# Side-chain variants of a nanobody against a halobacterial CTP/GMP synthase operon protein

A loop leucine, contacted through both its backbone and its side chain, marked the site addressed by a nanobody (VHH) on the CTP/GMP synthase operon protein from Halobacteria. A short strand preceded this loop, and an acidic helix followed it. All structures and binding effects described here were computed, and are plausible estimates rather than measurements.

Target sequence, possibly a single domain: MQVIVAGADESEIADPIDAEGHDVTAIDVADGTSLADAGIENTDVYLLTEMAQATSIAVAKDHNPDVRVVVYAEGSLPEFATRQADLVIDPALLDPEAVAEELA

Starting nanobody: QVQLVESGGGLVQAGGSLRLSCAASGRTFEIHYAAWFRRAPGKEREFVAAIIRDGGRTYYTDSVKGRFTISRDHAKNTVSLQMNSLRPEDTAVYYCAAILDERRITLENLSWGQGTRVTVSA

In silico complex, binder last:
């Protein structure tokens, strides 16, 4: 699968996703330009690692309405984004390796 | 109102086994996440094992892989932790945690039990 990992990725979830055999593109700040440059239009999974960038979910869906959205971050997902996320996981409850396995 | 109640803790010698159980009271729930955490004396609570998607995939912290097995009994609405080959470092209060009828795996959705003490003597 093609996966974009957005944000600081403090839990380093990009590594186990790559180890599962997926193609991972990491970006720090997710906006329309960075998402387009990372190939969001042809991406299977958009994985957000920071709740502060939750508005990027709408941007990702605008470019690719079929993209699966996964949030792997501490805190609460803002209400405007909750219906757009397919999977929301706090890192305290599952480690990065387990989440990478759930992407399939 | 859901209550999680752990049982099965106790004193066991190294190399021994214990089976912990966690029961959710009330109606039958769809469990999207269930886990065991433990807190050793003087330490913070840490993850031990989880089961995802009501009897689905299981995950373990490295120190317990191959020794502990988490499982779900749908008929009894319980989650269990079979602990084999116990070591003194497994000594802790073990907590059941679960997210019921909700798919988002977040701390705000988590229910906790009160804990059951496991002591492993050398």
């Amino acid at each position: 699968m093609q996966v974009i990992v957005a944000g600081a990725d403090e839990s380093e979830i990009a590594d186990p996703i790559d180890a599962e055999g997926h193609d991972v593109t990491a970006i720090d700040v997710a906006d329309g330009t960075s998402l387009a440059d990372a190939g969001i239009e042809n991406t299977d999974v958009y994985l957000l690692t920071e709740m502060a960038q939750a508005t990027s979910i709408a941007v990702a869906k605008d470019h690719n309405p079929d993209v699966r959205v996964v949030v792997y971050a501490e805190g609460s997902l803002p209400e405007f984004a909750t219906r757009q996320a397919d999977l929301v996981i706090d890192p305290a409850l599952l480690d990065p390796e387990a989440v990478a396995e759930e992407l399939a | 109102q859901v209550q999680l109640v752990e049982s099965g803790g106790g004193l066991v010698q190294a190399g021994g086994s214990l089976r912990l159980s966690c029961a959710a009271s009330g109606r039958t729930f769809e469990i999207h996440y269930a886990a065991w955490f433990r807190r050793a004396p003087g330490k913070e609570r840490e993850f031990v094992a989880a089961i995802i998607r009501d009897g689905g995939r299981t995950y373990y912290t490295d120190s317990v892989k191959g020794r502990f097995t988490i499982s779900r009994d749908h008929a009894k609405n319980t989650v269990s932790l079979q602990m084999n080959s116990l070591r003194p470092e497994d000594t802790a209060v073990y907590y059941c945690a679960a997210i019921l009828d909700e798919r988002r795996i977040t701390l705000e959705n988590l229910s906790w039990g009160q804990g059951t003490r496991v002591t492993v003597s050398a």

Numbering is sequential along each chain, not by antibody convention, and residues belong to the binder unless assigned to the target. Each trial modified the incumbent, the best design up to that point.

## 1. Positions 55 and 105

With serine in place of Gly55 and leucine in place of Ile105, the predicted interface was better than the starting one, and both were kept. In CDR2, Ser55 gained a hydrogen bond to target Glu102, which lost its salt bridge with Arg53. In CDR3, Leu105 retained backbone hydrogen bonds to target Val88 and Asp90 and packing against target Ile89, but no longer rested on target Leu93.

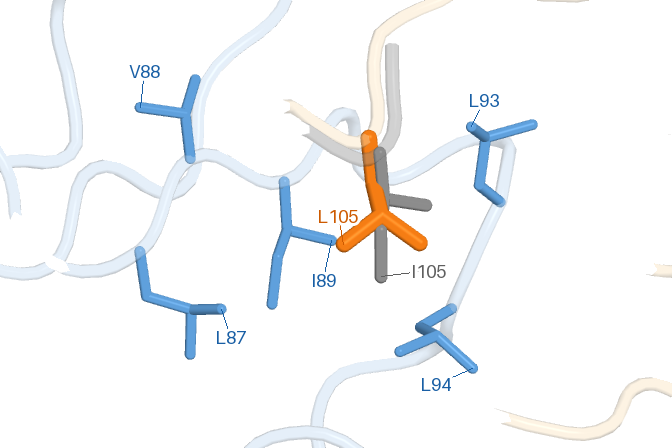
Leucine (orange) in place of Ile105 (gray) is shown with target Val88, Ile89 and Leu93 (blue). Each close-up shows one of several predicted models, with close polar atoms joined by dashes; the text goes by what most predictions agree on, which may be fewer bonds.

## 2. Positions 33 and 106

The model suggested that glutamate in place of Tyr33, with isoleucine in place of Thr106, left affinity far lower. No reliable complex emerged. Thr106 had only grazed the target, whereas Tyr33 in CDR1 had covered target Leu93 and Leu94 and hydrogen-bonded to the former's backbone. A carboxylate would probably suit those leucines poorly.

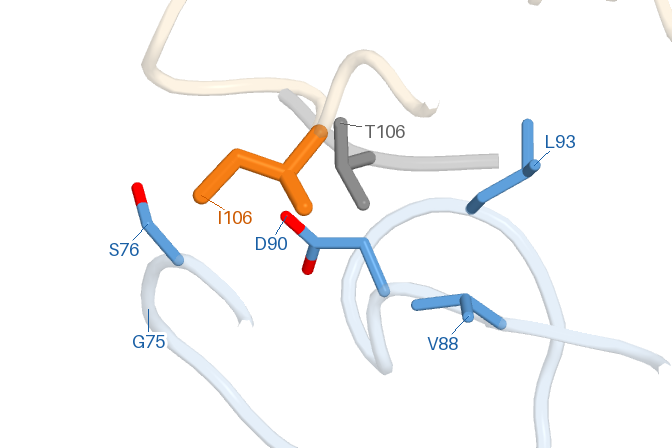
Isoleucine in place of Thr106 is shown with target Val88, Asp90 and Leu93.

## 3. Position 107

Asparagine in place of Leu107 was predicted to reduce affinity. This CDR3 leucine had lain against target Asp90 and Ala92. The amide merely brushed target Asp90 and Leu93, apparently giving up packing without a compensating hydrogen bond.

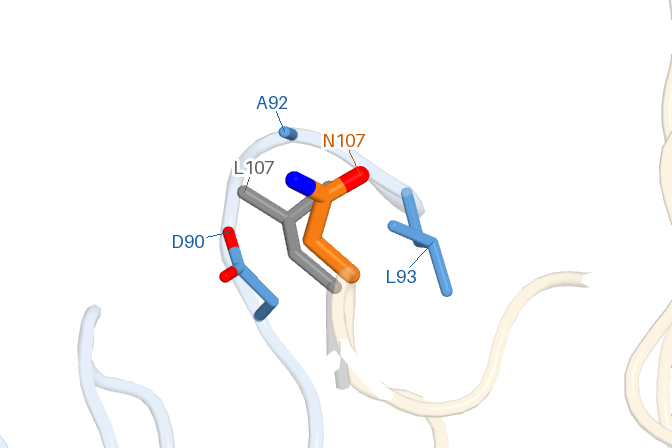
Asparagine in place of Leu107 is shown with target Asp90, Ala92 and Leu93.

## 4. Positions 104 and 107

With leucine in place of Arg104 and serine in place of Leu107, the target was expected to be held about equally tightly, and the incumbent stayed. Leu104 extended packing from target Val88 to Thr82, Ser107 traded packing for hydrogen bonds to target Asp90, and Arg103 gained bonds to the target backbone. Gains and losses may have cancelled.

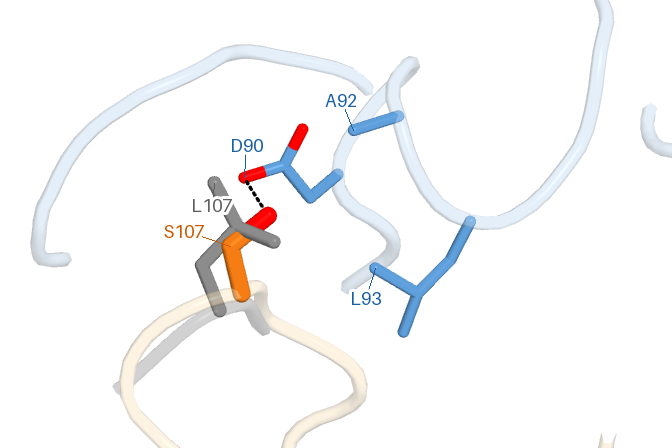
Serine in place of Leu107 is shown with target Asp90, Ala92 and Leu93.

## 5. Positions 55 and 105

With tyrosine in place of Ser55 and methionine in place of Leu105, the modelled interface was worse than the incumbent's. Met105 preserved leucine's contacts and also reached target Leu94. However, target Glu102 lost its bond from position 55 and its packing with Tyr59, suggesting that the cost arose in CDR2.

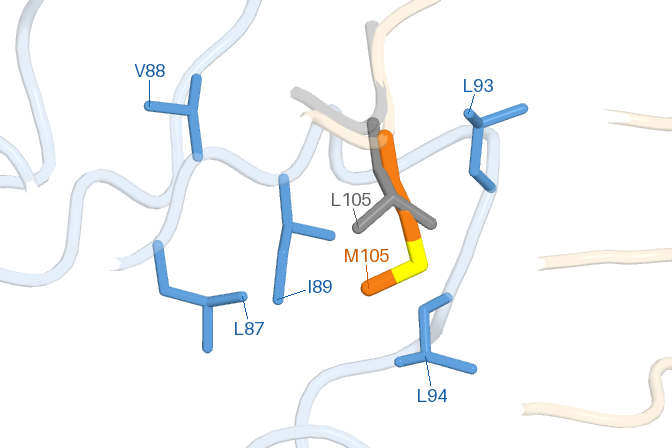
Methionine in place of Leu105 is shown with target Val88, Ile89 and Leu94.

## 6. Position 105

The model suggested that asparagine in place of Leu105 left affinity much lower. The binder could not be placed confidently. Although asparagine offers the same backbone groups, pairing with the target strand probably also required a nonpolar side chain against target Ile89.

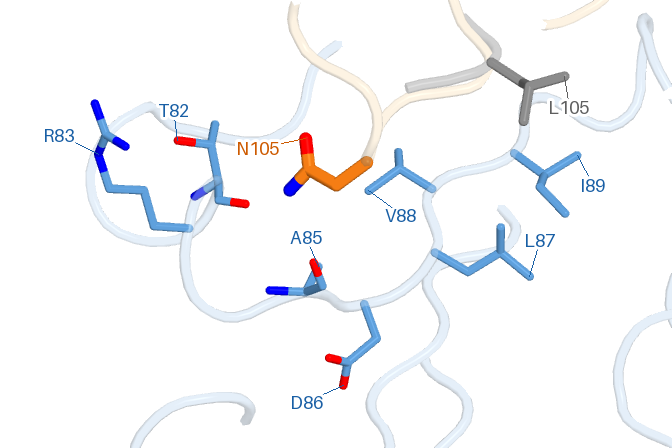
Asparagine in place of Leu105 is overlaid on the earlier design's pose, beside target Leu87, Val88 and Ile89.

## 7. Positions 33 and 104

Glutamate in place of Tyr33, with glycine in place of Arg104, was predicted to reduce affinity sharply. No dependable binding geometry remained. The mutations removed side chains that had covered target Leu93, Leu94 and Val88. Glu33, shared with trial 2, was the common suspect.

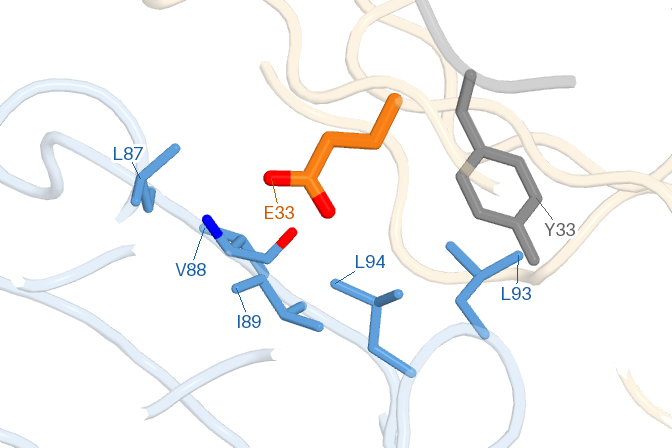
Glutamate in place of Tyr33 is shown with target Leu93 and Leu94.

## 8. Positions 104 and 108

With tyrosine in place of Arg104 and serine in place of Glu108, the target was expected to be held more tightly, and both were carried forward. Arginine had packed only against target Val88. The ring also covered target Thr82 and Ala85, with hydrogen bonds to their backbones. This apparently outweighed losing Glu108's bond to target Ser76 and Leu107's contact with target Ala92.

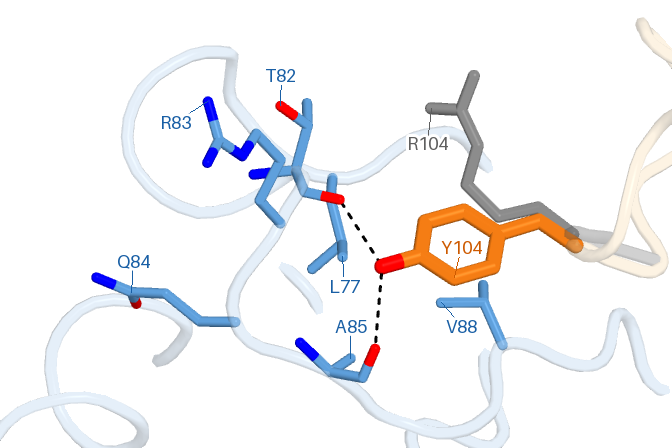
Tyrosine in place of Arg104 is shown with target Thr82, Ala85 and Val88.

## 9. Position 105

With isoleucine in place of Leu105, the predicted interface roughly equalled the incumbent's, and leucine stayed. Isoleucine kept the same contacts and added target Leu93. The isomers' similar performance pointed to Ser55 as the likelier source of the gain in trial 1.

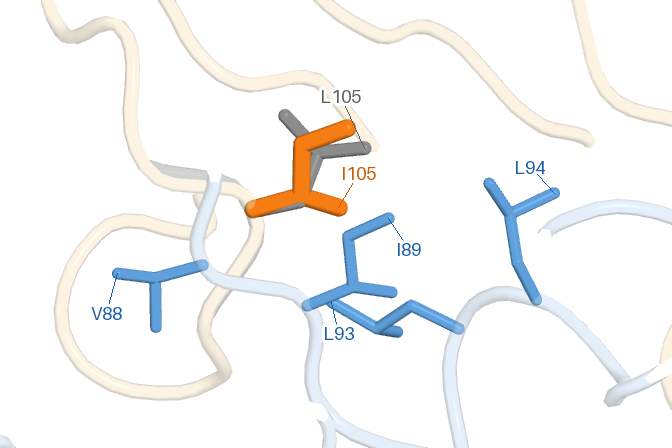
Isoleucine in place of Leu105 is shown with target Ile89 and Leu93.

## 10. Position 104

The model suggested that arginine in place of Tyr104 left affinity far lower. Contacts with target Thr82 and Ala85 disappeared, leaving only target Val88. Because Ser108 remained, this reversal isolated the tyrosine's contribution.

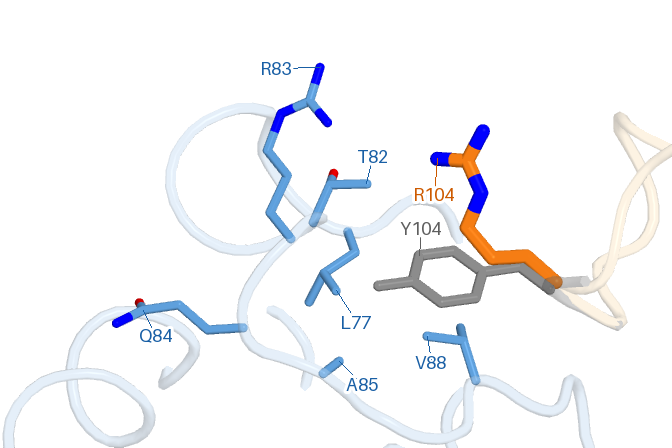
Arginine in place of Tyr104 is shown with target Thr82, Ala85 and Val88.

## 11. Position 110

Tyrosine in place of Leu110 was predicted to reduce affinity greatly. This CDR3 leucine had rested against target Leu93, and the variant yielded no convincing complex. The larger, rigid ring may not have fitted there.

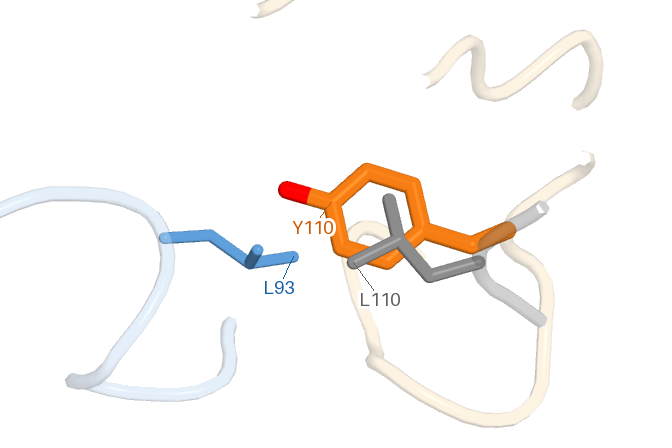
Tyrosine in place of Leu110 is shown with target Leu93.

## 12. Positions 33 and 57

With isoleucine in place of Tyr33 and threonine in place of Arg57, the target was expected to be held far more weakly. The binder's placement became uncertain. Isoleucine could not supply tyrosine's hydrogen bond to target Leu93, nor threonine arginine's salt bridge to target Glu101, and either loss could have mattered.

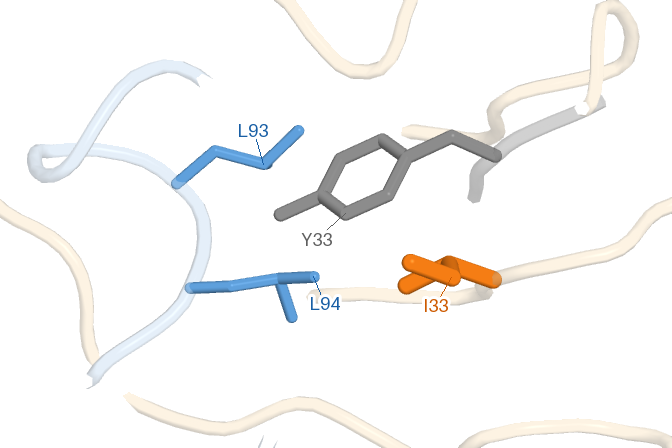
Isoleucine in place of Tyr33 is shown with target Leu93 and Leu94.

## 13. Positions 55 and 57

With arginine in place of Ser55 and leucine in place of Arg57, the computed interface was much worse than the incumbent's. Arg55 bonded to the backbone of the target's terminal Ala104 instead of its Glu102, and Leu57 forfeited the salt bridge to target Glu101. Binder Tyr104 also lost hold of target Ala85. Relocating the positive charge apparently could not replace direct bonds to the glutamates.

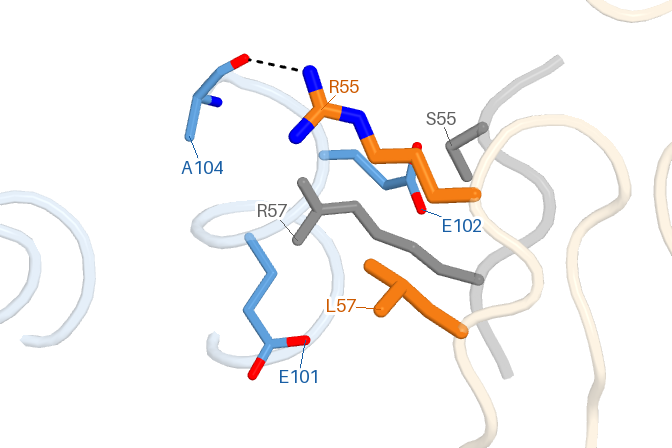
Arginine in place of Ser55 and leucine in place of Arg57 are shown with target Glu101, Glu102 and Ala104.

## 14. Position 104

The model suggested that phenylalanine in place of Tyr104 left affinity higher, and it was adopted. The ring still covered target Thr82 and Val88 but gave up tyrosine's hydrogen bonds and its contact with target Ala85. Neighbouring Arg103 now bonded to the backbones of target Thr82 and Val88 and lay against target Asp86. Removing the hydroxyl may have let that arginine settle in.

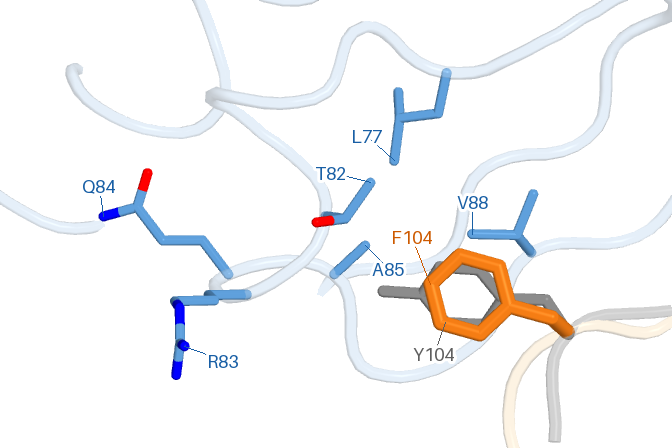
Phenylalanine in place of Tyr104 is shown with target Thr82, Ala85 and Val88.

## 15. Positions 53 and 105

Tryptophan in place of Arg53, with isoleucine in place of Leu105, was predicted to reduce affinity. Neither residue at 53 contacted the target steadily, and Ile105 behaved as in trial 9. Despite new contacts elsewhere, Ser55 lost its bond to target Glu102 and Arg103 its pairing with target Val88, suggesting an indirect effect.

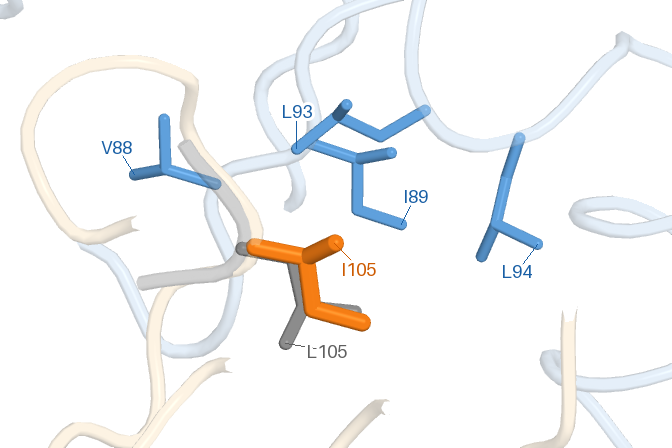
Isoleucine in place of Leu105 is shown with target Val88, Ile89 and Leu93.

## 16. Positions 33 and 107

With valine in place of Tyr33 and phenylalanine in place of Leu107, the target was expected to be held much more weakly. No trustworthy arrangement was found. Both original residues had contacted target Leu93. Valine may have been too short or phenylalanine too bulky.

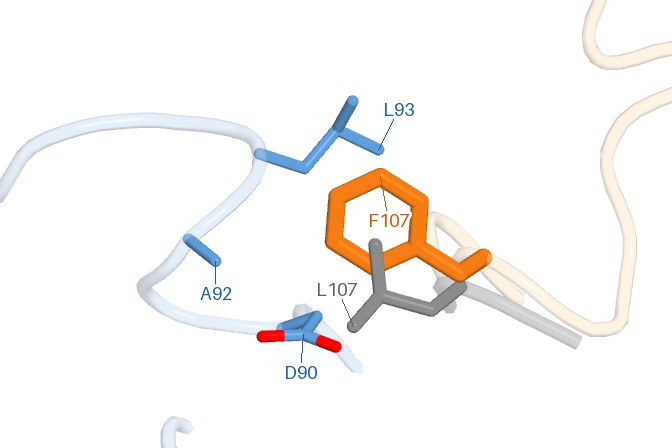
Phenylalanine in place of Leu107 is shown with target Asp90, Ala92 and Leu93.

## 17. Position 53

With tryptophan in place of Arg53 alone, the predicted interface was worse than the incumbent's. Position 53 again made no stable contact, so direct interactions did not explain the result. As in trial 15, target Glu102 exchanged its bond with Ser55 for a salt bridge with Arg57, perhaps reflecting a shift in CDR2.

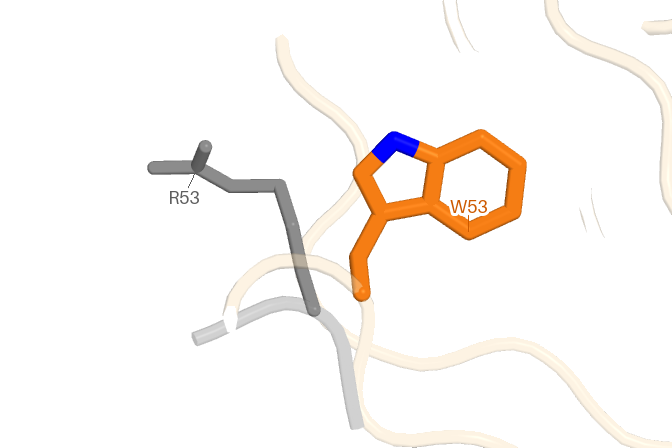
Tryptophan in place of Arg53 is shown, with no target residue near enough to draw.

## 18. Positions 54 and 104

The model suggested that asparagine in place of Asp54, with arginine in place of Phe104, left affinity far lower. Asn54 only skimmed target Glu102, and Arg57 lost its salt bridge. Arg104 gave up target Thr82, while Arg103 lost target Asp86 and Val88. Trial 10 made removal of the ring the likelier cause.

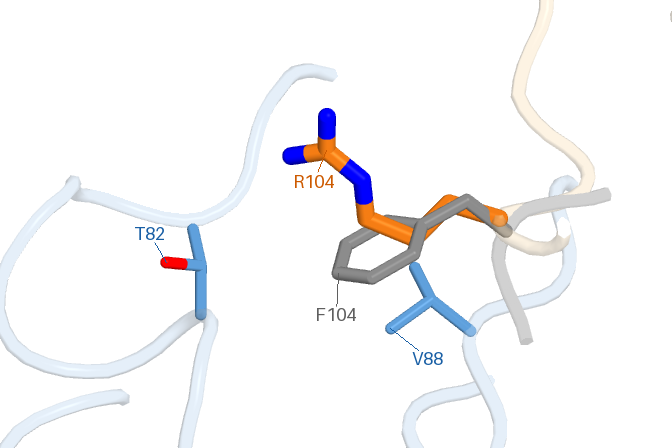
Arginine in place of Phe104 is shown with target Thr82 and Val88.

## What the predictions favored

The best design came from trial 14 and ranked far above the start in predicted binding. It carried the new residues Ser55, Phe104, Leu105 and Ser108.

Final nanobody: QVQLVESGGGLVQAGGSLRLSCAASGRTFEIHYAAWFRRAPGKEREFVAAIIRDSGRTYYTDSVKGRFTISRDHAKNTVSLQMNSLRPEDTAVYYCAAILDERFLTLSNLSWGQGTRVTVSA

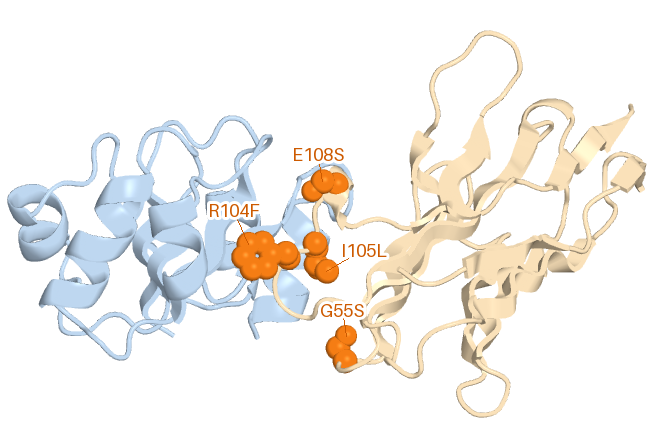
The final complex is shown with the target pale blue, the binder pale orange and side chains differing from the start as orange spheres.

Along the target strand, the predictions favored backbone pairing through Arg103 and position 105, with leucine or isoleucine at 105 against target Ile89. Position 104 did best with an aromatic ring over target Thr82 and Val88, phenylalanine ahead of tyrosine.

Around target Leu93, they favored Tyr33, Leu107 and Leu110. Every replacement of Tyr33 fared badly, although none was tested alone. On the acidic helix, they favored a small hydrogen-bond donor at 55 for target Glu102 and arginine at 57 for target Glu101. Ile52 and Tyr59, never varied, spanned target Leu94 and that helix.

The predictions argued against arginine at 104, asparagine at 105 or 107, tyrosine at 110 and tryptophan at 53, even though that last position made no steady contact with the target.